Target, an HTH cro/C1-type domain-containing protein from Enterococcus: MLVINLNRLKAERIANDMSEADLAEKLGISASIIYKYENGSRRISVDTFCKIADVLGFDESNINIFFTTKRD

Starting antibody Fv: VH: EVQLVESGGGLVQPGGSLRLSCAASGYNIGEVLHHWVRQAPGKGLEWIGGILALIGRTIFSPKFKGRFTISADTSKNTAYLQMNSLRAEDTAVYYCARVNDYGGFDYWGQGTLVTVSS VL: DIQMTQSPSSLSASVGDRVTITCRASSSISDSYLHWYQQKPGKAPKLLIYSASKLQSGVPSRFSGSRSGTDFTLTISSLQPEDFATYYCQQSRRPRTFGQGTKVEIK

Here is the predicted structure of the unmutated complex.
């Protein structure tokens, strides 16, 4: 099944020169929530994912890089 | 432990080009954003840009975009700064630096001097 | 772009003095964006404080950072001989900018 590639999400945040706190500020949430998103201990809603992708400079034409196939 | 070593500096004529290397050890350069910073003699520090080698993504200060390019070779654990159309004002010590998880540059190389002079 | 203005540009102090260096941001920034570095002649900068007030591993506790509004402050509570250096602040909101530096010299 198709899932969010959390490793790619983290990499794109880092490539934007953003700490977890920096992304959290842009989203109006705490840095601890970003940490939990990135390590998989908190699920990311579709609405929140779209906001993250937008902050990182992604749109419909290139959003597919954030998805991967989960095996199990 | 973590070390960064710059090389490739030297004397170059105006209009010339030079490629600097930053060899990293003690960590994988793909894991963190890897930055370049310069310091003209007797002057302050100036951020140039960086690369996340894992995905090949670069960022630049608007001042340097177009004349300078940043690349990396993860198999050599090395980042590169390509400088073109060099001018006298590009004379500086060039440092590479690693960013920590909180945005600070926690490790720096010792720098390599670039002199642009006839 | 955010400019960082340090004051003073230089100061003279004696061993044991309390030293305060200020860095003002041209617009409001979060603590997470502000970092302090020490640079000795002929050497690369060394990270002292990150996120305005967090002490980097291996840095003596006589160094501290604080903020009031757009003014960020580096304090050395009791200056030691090895603390004579130039100090830079840096903001990390892109594009990254440094303050012009503050040289701390022997009185």
């Amino acid at each position: 099944m198709l899932v969010i590639n959390l490793n790619r999400l983290k990499a794109e945040r880092i490539a934007n020169d953003m700490s977890e706190a920096d992304l959290a500020e842009k989203l109006g949430i705490s840095a601890s929530i970003i940490y939990k998103y990135e390590n998989g201990s908190r699920r990311i809603s579709v609405d929140t994912f779209c906001k993250i992708a937008d902050v990182l400079g992604f749109d419909e034409s290139n959003i597919n890089i954030f998805f991967t196939t989960k095996r199990d | 432990e973590v070390q960064l070593v710059e090389s490739g500096g030297g004397l170059v004529q105006p209009g010339g080009s030079l490629r600097l290397s930053c060899a990293a050890s003690g960590y994988n350069i793909g894991e963190v954003l890897h930055h370049w910073v310069r310091q003209a003699p007797g002057k302050g520090l100036e951020w140039i840009g960086g690369i996340l080698a894992l995905i090949g993504r670069t960022i630049f200060s608007p001042k340097f975009k177009g004349r300078f390019t940043i690349s990396a070779d993860t198999s050599k654990n090395t980042a590169y700064l390509q400088m073109n159309s060099l001018r006298a004002e590009d004379t500086a010590v060039y440092y590479c630096a690693r960013v920590n998880d909180y945005g600070g540059f926690d490790y720096w190389g010792q720098g390599t001097l670039v002199t642009v002079s006839s | 772009d955010i400019q960082m203005t340090q004051s003073p540009s230089s100061l003279s102090a004696s061993v044991g003095d309390r030293v305060t260096i200020t860095c003002r941001a041209s617009s409001s920034i979060s603590d997470s964006y502000l970092h302090w570095y020490q640079q000795k002649p002929g050497k690369a900068p060394k990270l002292l404080i990150y996120s305005a007030s967090k002490l980097q591993s291996g840095v003596p506790s006589r160094f501290s950072g604080s903020r009031s509004g757009t003014d960020f402050t580096l304090t050395i509570s009791s200056l030691q001989p090895e603390d004579f250096a130039t100090y830079y602040c840096q903001q990390s909101r892109r594009p990254r900018t440094f303050g012009q530096g503050t040289k701390v010299e022997i009185k």

The site is a helical face of the target running from R8 to N16, followed by a loop bearing D17 and a helix bearing D22 and E25. The heavy-chain CDR-H2 lies along the first stretch, both chains meet D17, and the light-chain CDR-L1 reaches D22 and E25. Residues are numbered sequentially along each chain. All structures and binding effects are computed rather than measured, and may be mistaken. Each mutant is compared with the parent, the best design up to that point.

Modeling suggests that, upon the heavy-chain swaps V32->Y, L33->M and I55->W, the binder loses much of its affinity. In the parent, V32 makes no steady contact, L33 rests against target D17, and I55 lies on target R8, A11 and E12. The mutant has no reliable pose. Tryptophan may be too bulky for this helical face, but its effect cannot be separated from the others.

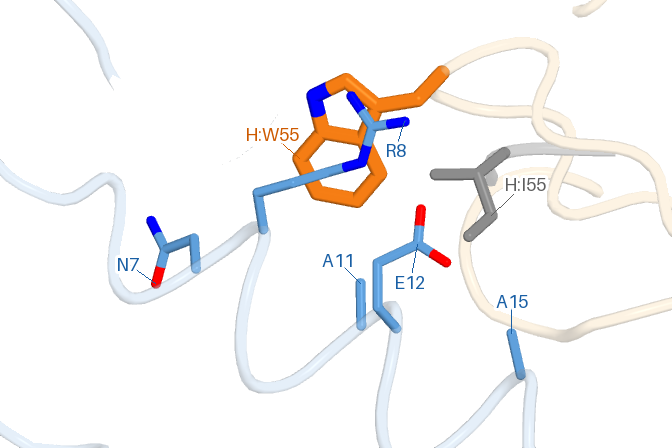
Heavy-chain I55->W near target R8, A11 and E12, with the old side chain gray, the new one orange and target residues blue. These views use one predicted model apiece and draw its polar contacts as dashes; the text follows the consensus of the predictions, so the two can differ.

Here heavy-chain L33->Y, R57->Y and I59->Y are examined. Predicted binding is greatly diminished. L33 and I59 flank target D17 in the parent, while R57 forms a salt bridge with E12 and leans on A15, despite the like charge of nearby R8. Tyrosines remove that ion pair and add bulk around D17, and either could explain why no dependable complex emerges.

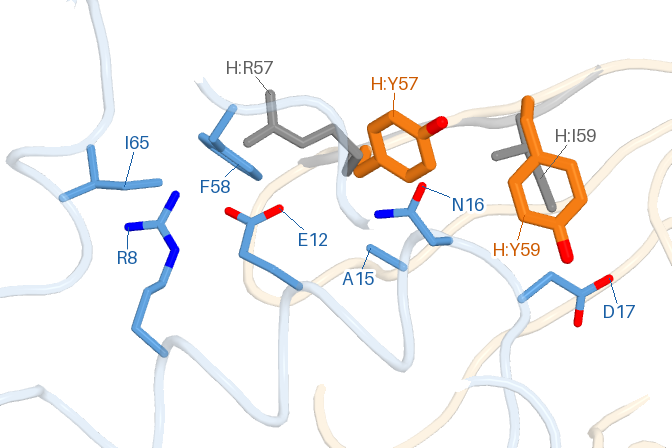
Heavy-chain R57->Y and I59->Y, overlaid on the parent's pose, near target E12, A15 and D17.

With heavy-chain L33->A, I55->T and Y102->F included, the binder is expected to fall far short of the parent. Y102, in CDR-H3, only grazes target S19. The other swaps shorten side chains that pack against D17 and the helix, so lost packing is a plausible cause, although the mutant's placement is too uncertain to show it.

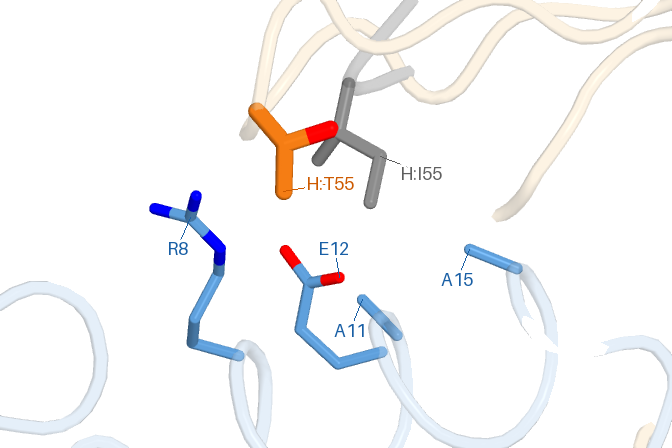
Heavy-chain I55->T beside target R8, A11, E12 and A15.

If heavy-chain I55->V is made alone, binding is likely to be far poorer. Valine keeps the branched, nonpolar character of isoleucine and is just one carbon smaller, yet the model no longer docks the binder with confidence. The full reach of isoleucine toward target R8, A11 and E12 appears to matter.

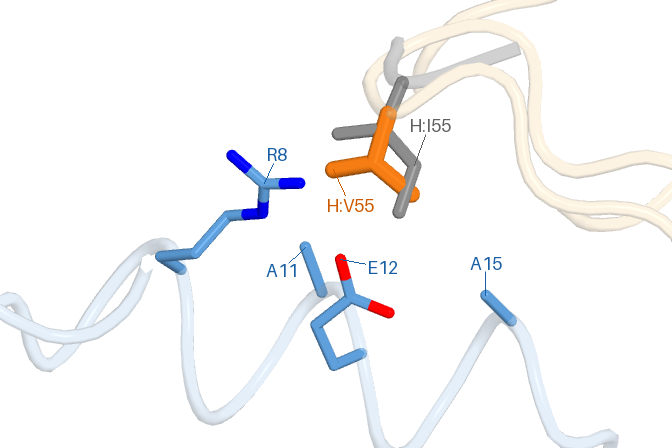
Heavy-chain I55->V beside target R8, A11, E12 and A15.

Engineered into the parent, heavy-chain L33->A, L52->D and I55->T sharply loosen predicted binding. L52 ordinarily covers target A11, I14 and A15, a nonpolar patch that offers aspartate no charge partner. No credible pose remains, but the other swaps also appeared in an earlier unfavorable mutant, so the cost of aspartate itself is unknown.

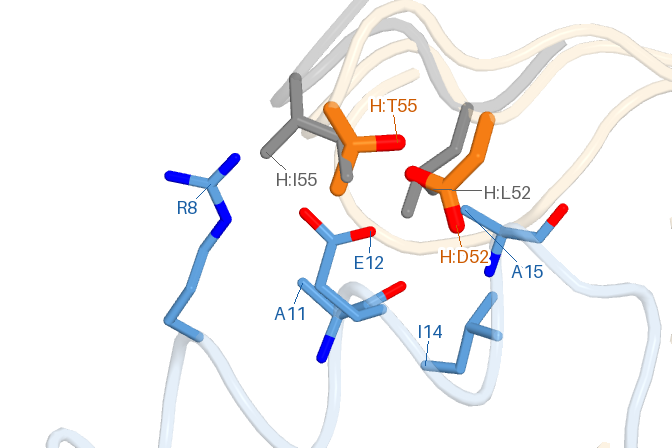
Heavy-chain L52->D and I55->T, overlaid on the parent's pose, near target A11, I14 and A15.

Modeling indicates that heavy-chain L33->Y and R57->S, together with light-chain R96->S, cost the binder much of its affinity. The arginines pair with target E12 and D17, respectively, and serine has neither their charge nor their length. Losing these salt bridges, perhaps with crowding from tyrosine, could account for the unresolved pose.

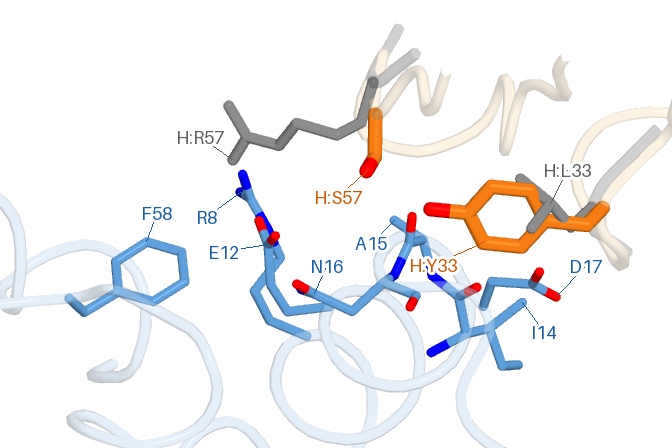
Heavy-chain R57->S and L33->Y, overlaid on the parent's pose, near target E12, A15 and D17.

The next mutant combines heavy-chain L52->Y with light-chain S32->A and R96->I. Computed binding is much reduced. The light-chain swaps remove the groups that hydrogen-bond to target D22 and pair with D17, while tyrosine brings a large ring to the A11, I14 and A15 patch. With no trustworthy complex, these effects cannot be ranked.

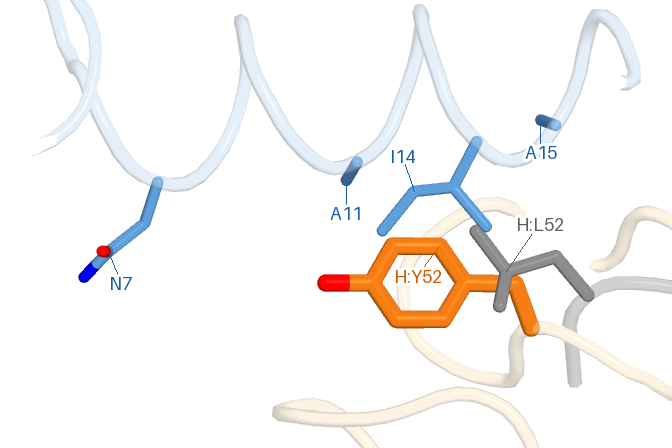
Heavy-chain L52->Y beside target A11, I14 and A15.

As long as it carries heavy-chain H35->Y and R57->H and light-chain S30->N, the binder is predicted to trail the parent by a wide margin. H35 and S30 only brush target D17 and E25, respectively. Histidine is shorter than arginine and mostly neutral, making loss of the E12 salt bridge a reasonable suspect, though the mutant gives no firm pose to confirm it.

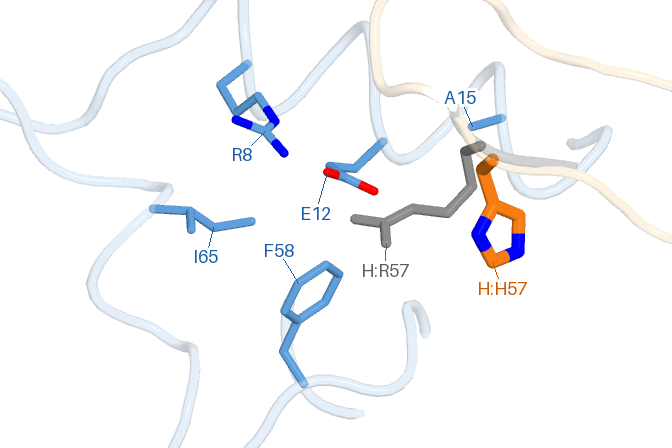
Heavy-chain R57->H, overlaid on the parent's pose, near target R8, E12 and A15.

If heavy-chain L33->I is the only swap, binding is likely to be much weaker. The parent's contact with target D17 gives way to an uncertain placement of the whole binder. Isoleucine matches leucine in size but branches closer to the backbone, which hints at sensitivity to shape; the contacts alone do not explain so large an effect.

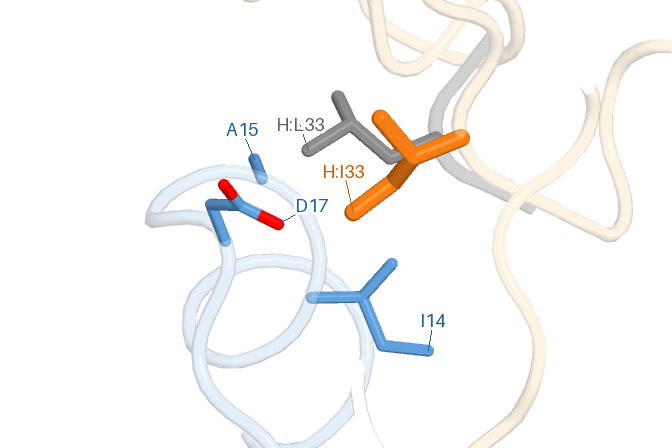
Heavy-chain L33->I, overlaid on the parent's pose, near target I14, A15 and D17.

Introduced into the parent, light-chain Y33->A tightens predicted binding. The tyrosine packs against target D22 and E25 and hydrogen-bonds to E25, whereas alanine makes no lasting contact. Heavy-chain I55 also loses touch with E12. These losses do not explain the gain, but they suggest that the ring is dispensable here. This mutant becomes the parent.

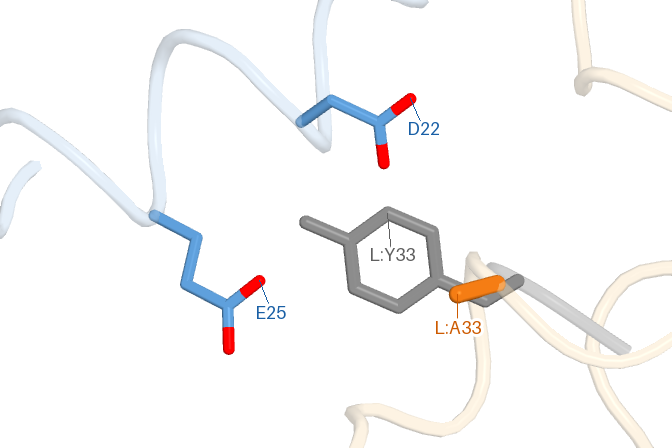
Light-chain Y33->A beside target D22 and E25.

Modeling suggests that, upon heavy-chain L33->E, the binder's affinity drops steeply. The swap replaces a neutral neighbor of target D17 with another carboxylate, and no reliable pose is found. Charge repulsion probably contributes, although the isoleucine result shows that this position can be upset without it.

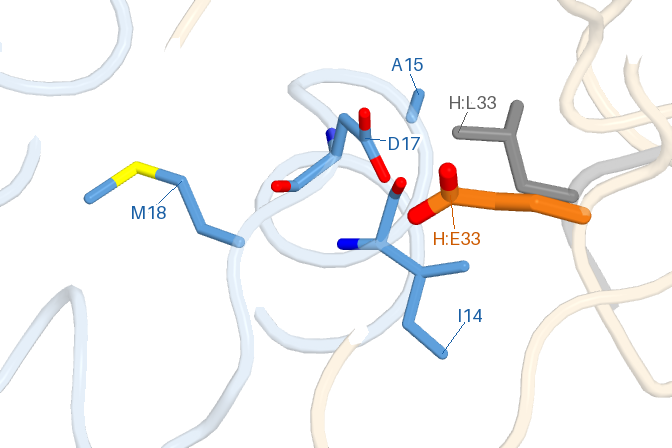
Heavy-chain L33->E, overlaid on the parent's pose, near target I14, A15 and D17.

Here light-chain R94->V is examined. Predicted binding is essentially unaffected. The arginine hydrogen-bonds to target N16 and packs against D17, and valine keeps only the packing. The hydrogen bond and positive charge therefore seem to add little at this position. The parent, with R94, is retained.

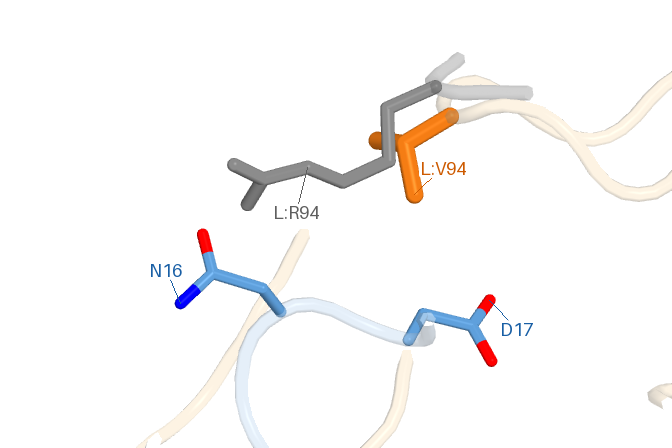
Light-chain R94->V beside target N16 and D17.

With heavy-chain I55->E and R57->W and light-chain S32->R, the binder is expected to underperform the parent badly. Glutamate puts a charge where isoleucine covers target R8 and A11, tryptophan cannot pair with E12, and arginine replaces a short hydrogen-bonding partner of D22. The pose is indeterminate, and any benefit of a cation near D22 could be masked by the heavy-chain swaps.

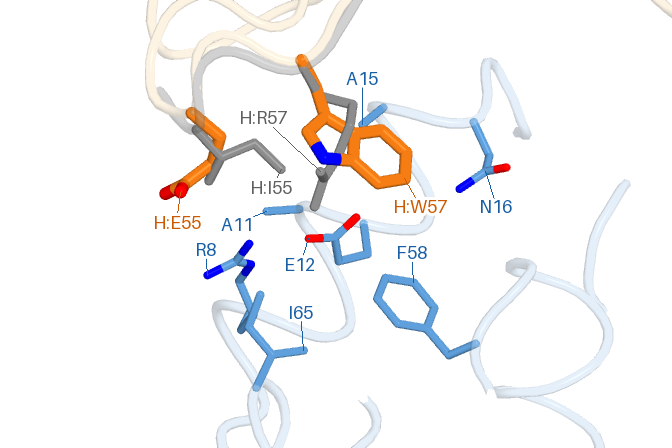
Heavy-chain R57->W and I55->E, overlaid on the parent's pose, near target R8, A11, E12 and A15.

If heavy-chain L33->K and light-chain A33->Y and S92->R are made, binding is likely to be better. Where leucine merely rests on target D17, lysine forms a salt bridge with it, packs against I14 and hydrogen-bonds to the I14 backbone. R92 pairs with D22, whereas serine only skims D17. The restored tyrosine packs against D22 and hydrogen-bonds to it instead of E25.

Elsewhere, heavy-chain I55 regains E12, I59 reaches N16 and L52 leaves I14, while light-chain S30 and S32 lose their hydrogen bonds to E25 and D22. Long cations meeting acidic residues plausibly drive the gain, but no swap is tested separately. All three are carried forward in the new parent.

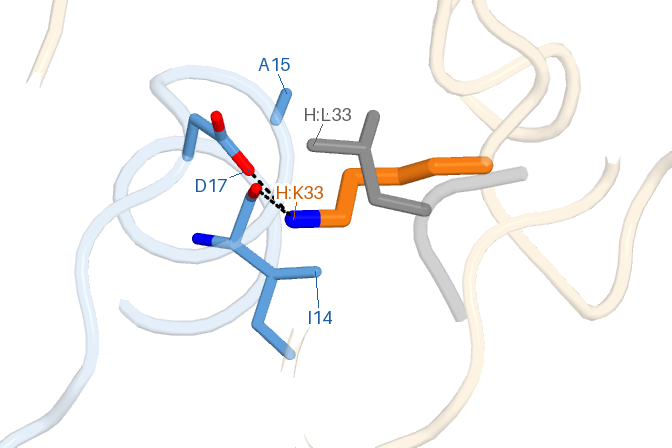
Heavy-chain L33->K beside target I14, A15 and D17.

Engineered into this parent, heavy-chain R57->V greatly loosens predicted binding. The arginine pairs with target E12 and lies against A15 and F58; with valine, no convincing complex forms. This isolated swap suggests that the charge and reach of arginine outweigh any repulsion from R8, consistent with every earlier mutant that replaced it.

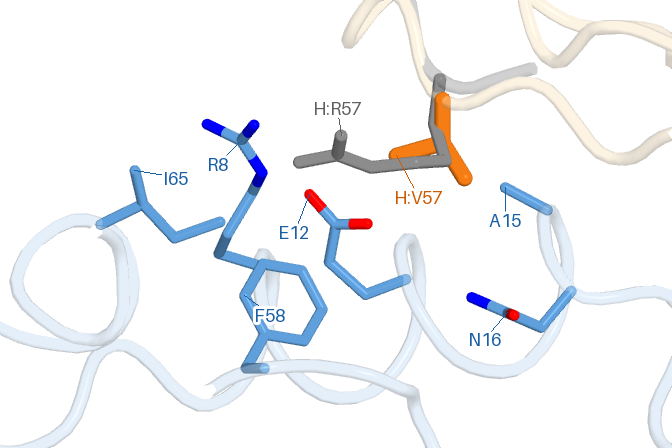
Heavy-chain R57->V, overlaid on the parent's pose, near target R8, E12, A15 and F58.

Modeling indicates that, upon heavy-chain K33->A and I55->T and light-chain I29->V, the binder loses considerable affinity. A pose persists, but alanine gives up the D17 salt bridge and the backbone hydrogen bond and scarcely reaches target I14. Threonine keeps A11 while losing R8 and E12. Neither residue at light-chain 29 makes steady contact. Heavy-chain I59 also leaves N16, and light-chain Y33 and R93 lose their hydrogen bond to D22 and salt bridge with E25, respectively. The shortened heavy-chain residues are the likeliest cause, and the parent stands.

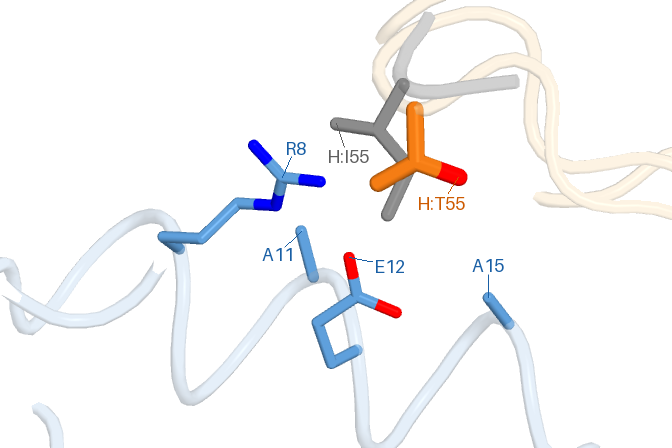
Heavy-chain I55->T beside target R8, A11, E12 and A15.

The best design overall differs from the start by heavy-chain L33->K and light-chain S92->R, with light-chain Y33 back in place. It is predicted to bind far better than the starting Fv, through an interface modeled with moderate confidence.

Final design: VH: EVQLVESGGGLVQPGGSLRLSCAASGYNIGEVKHHWVRQAPGKGLEWIGGILALIGRTIFSPKFKGRFTISADTSKNTAYLQMNSLRAEDTAVYYCARVNDYGGFDYWGQGTLVTVSS VL: DIQMTQSPSSLSASVGDRVTITCRASSSISDSYLHWYQQKPGKAPKLLIYSASKLQSGVPSRFSGSRSGTDFTLTISSLQPEDFATYYCQQRRRPRTFGQGTKVEIK

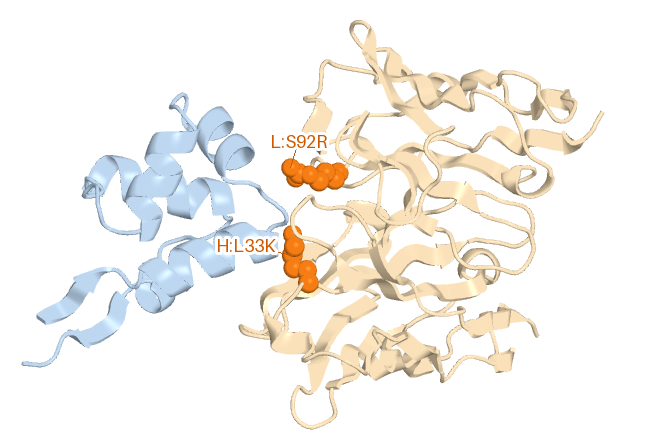
The final complex, with the target pale blue, the binder pale orange and side chains that differ from the start as orange spheres.

For this target, the predictions favor long, positively charged side chains facing the acidic residues: heavy-chain R57 at E12, heavy-chain K33 and light-chain R96 at D17, and light-chain R92 and R93 at D22 and E25. They also favor aliphatic packing along the helix, with heavy-chain L52 on A11 and A15, I55 on R8, A11 and E12, and I59 on N16 and D17. Single swaps support R57 and I55 most directly; the other preferences rest on combined swaps or modeled contacts. Light-chain 94 tolerates valine, and light-chain 33 can work as alanine or tyrosine, depending on context. The predictions argue against shortening heavy-chain I55, replacing R57, or placing glutamate or isoleucine at heavy-chain 33 and, less certainly, against aromatic residues at the heavy-chain contact positions.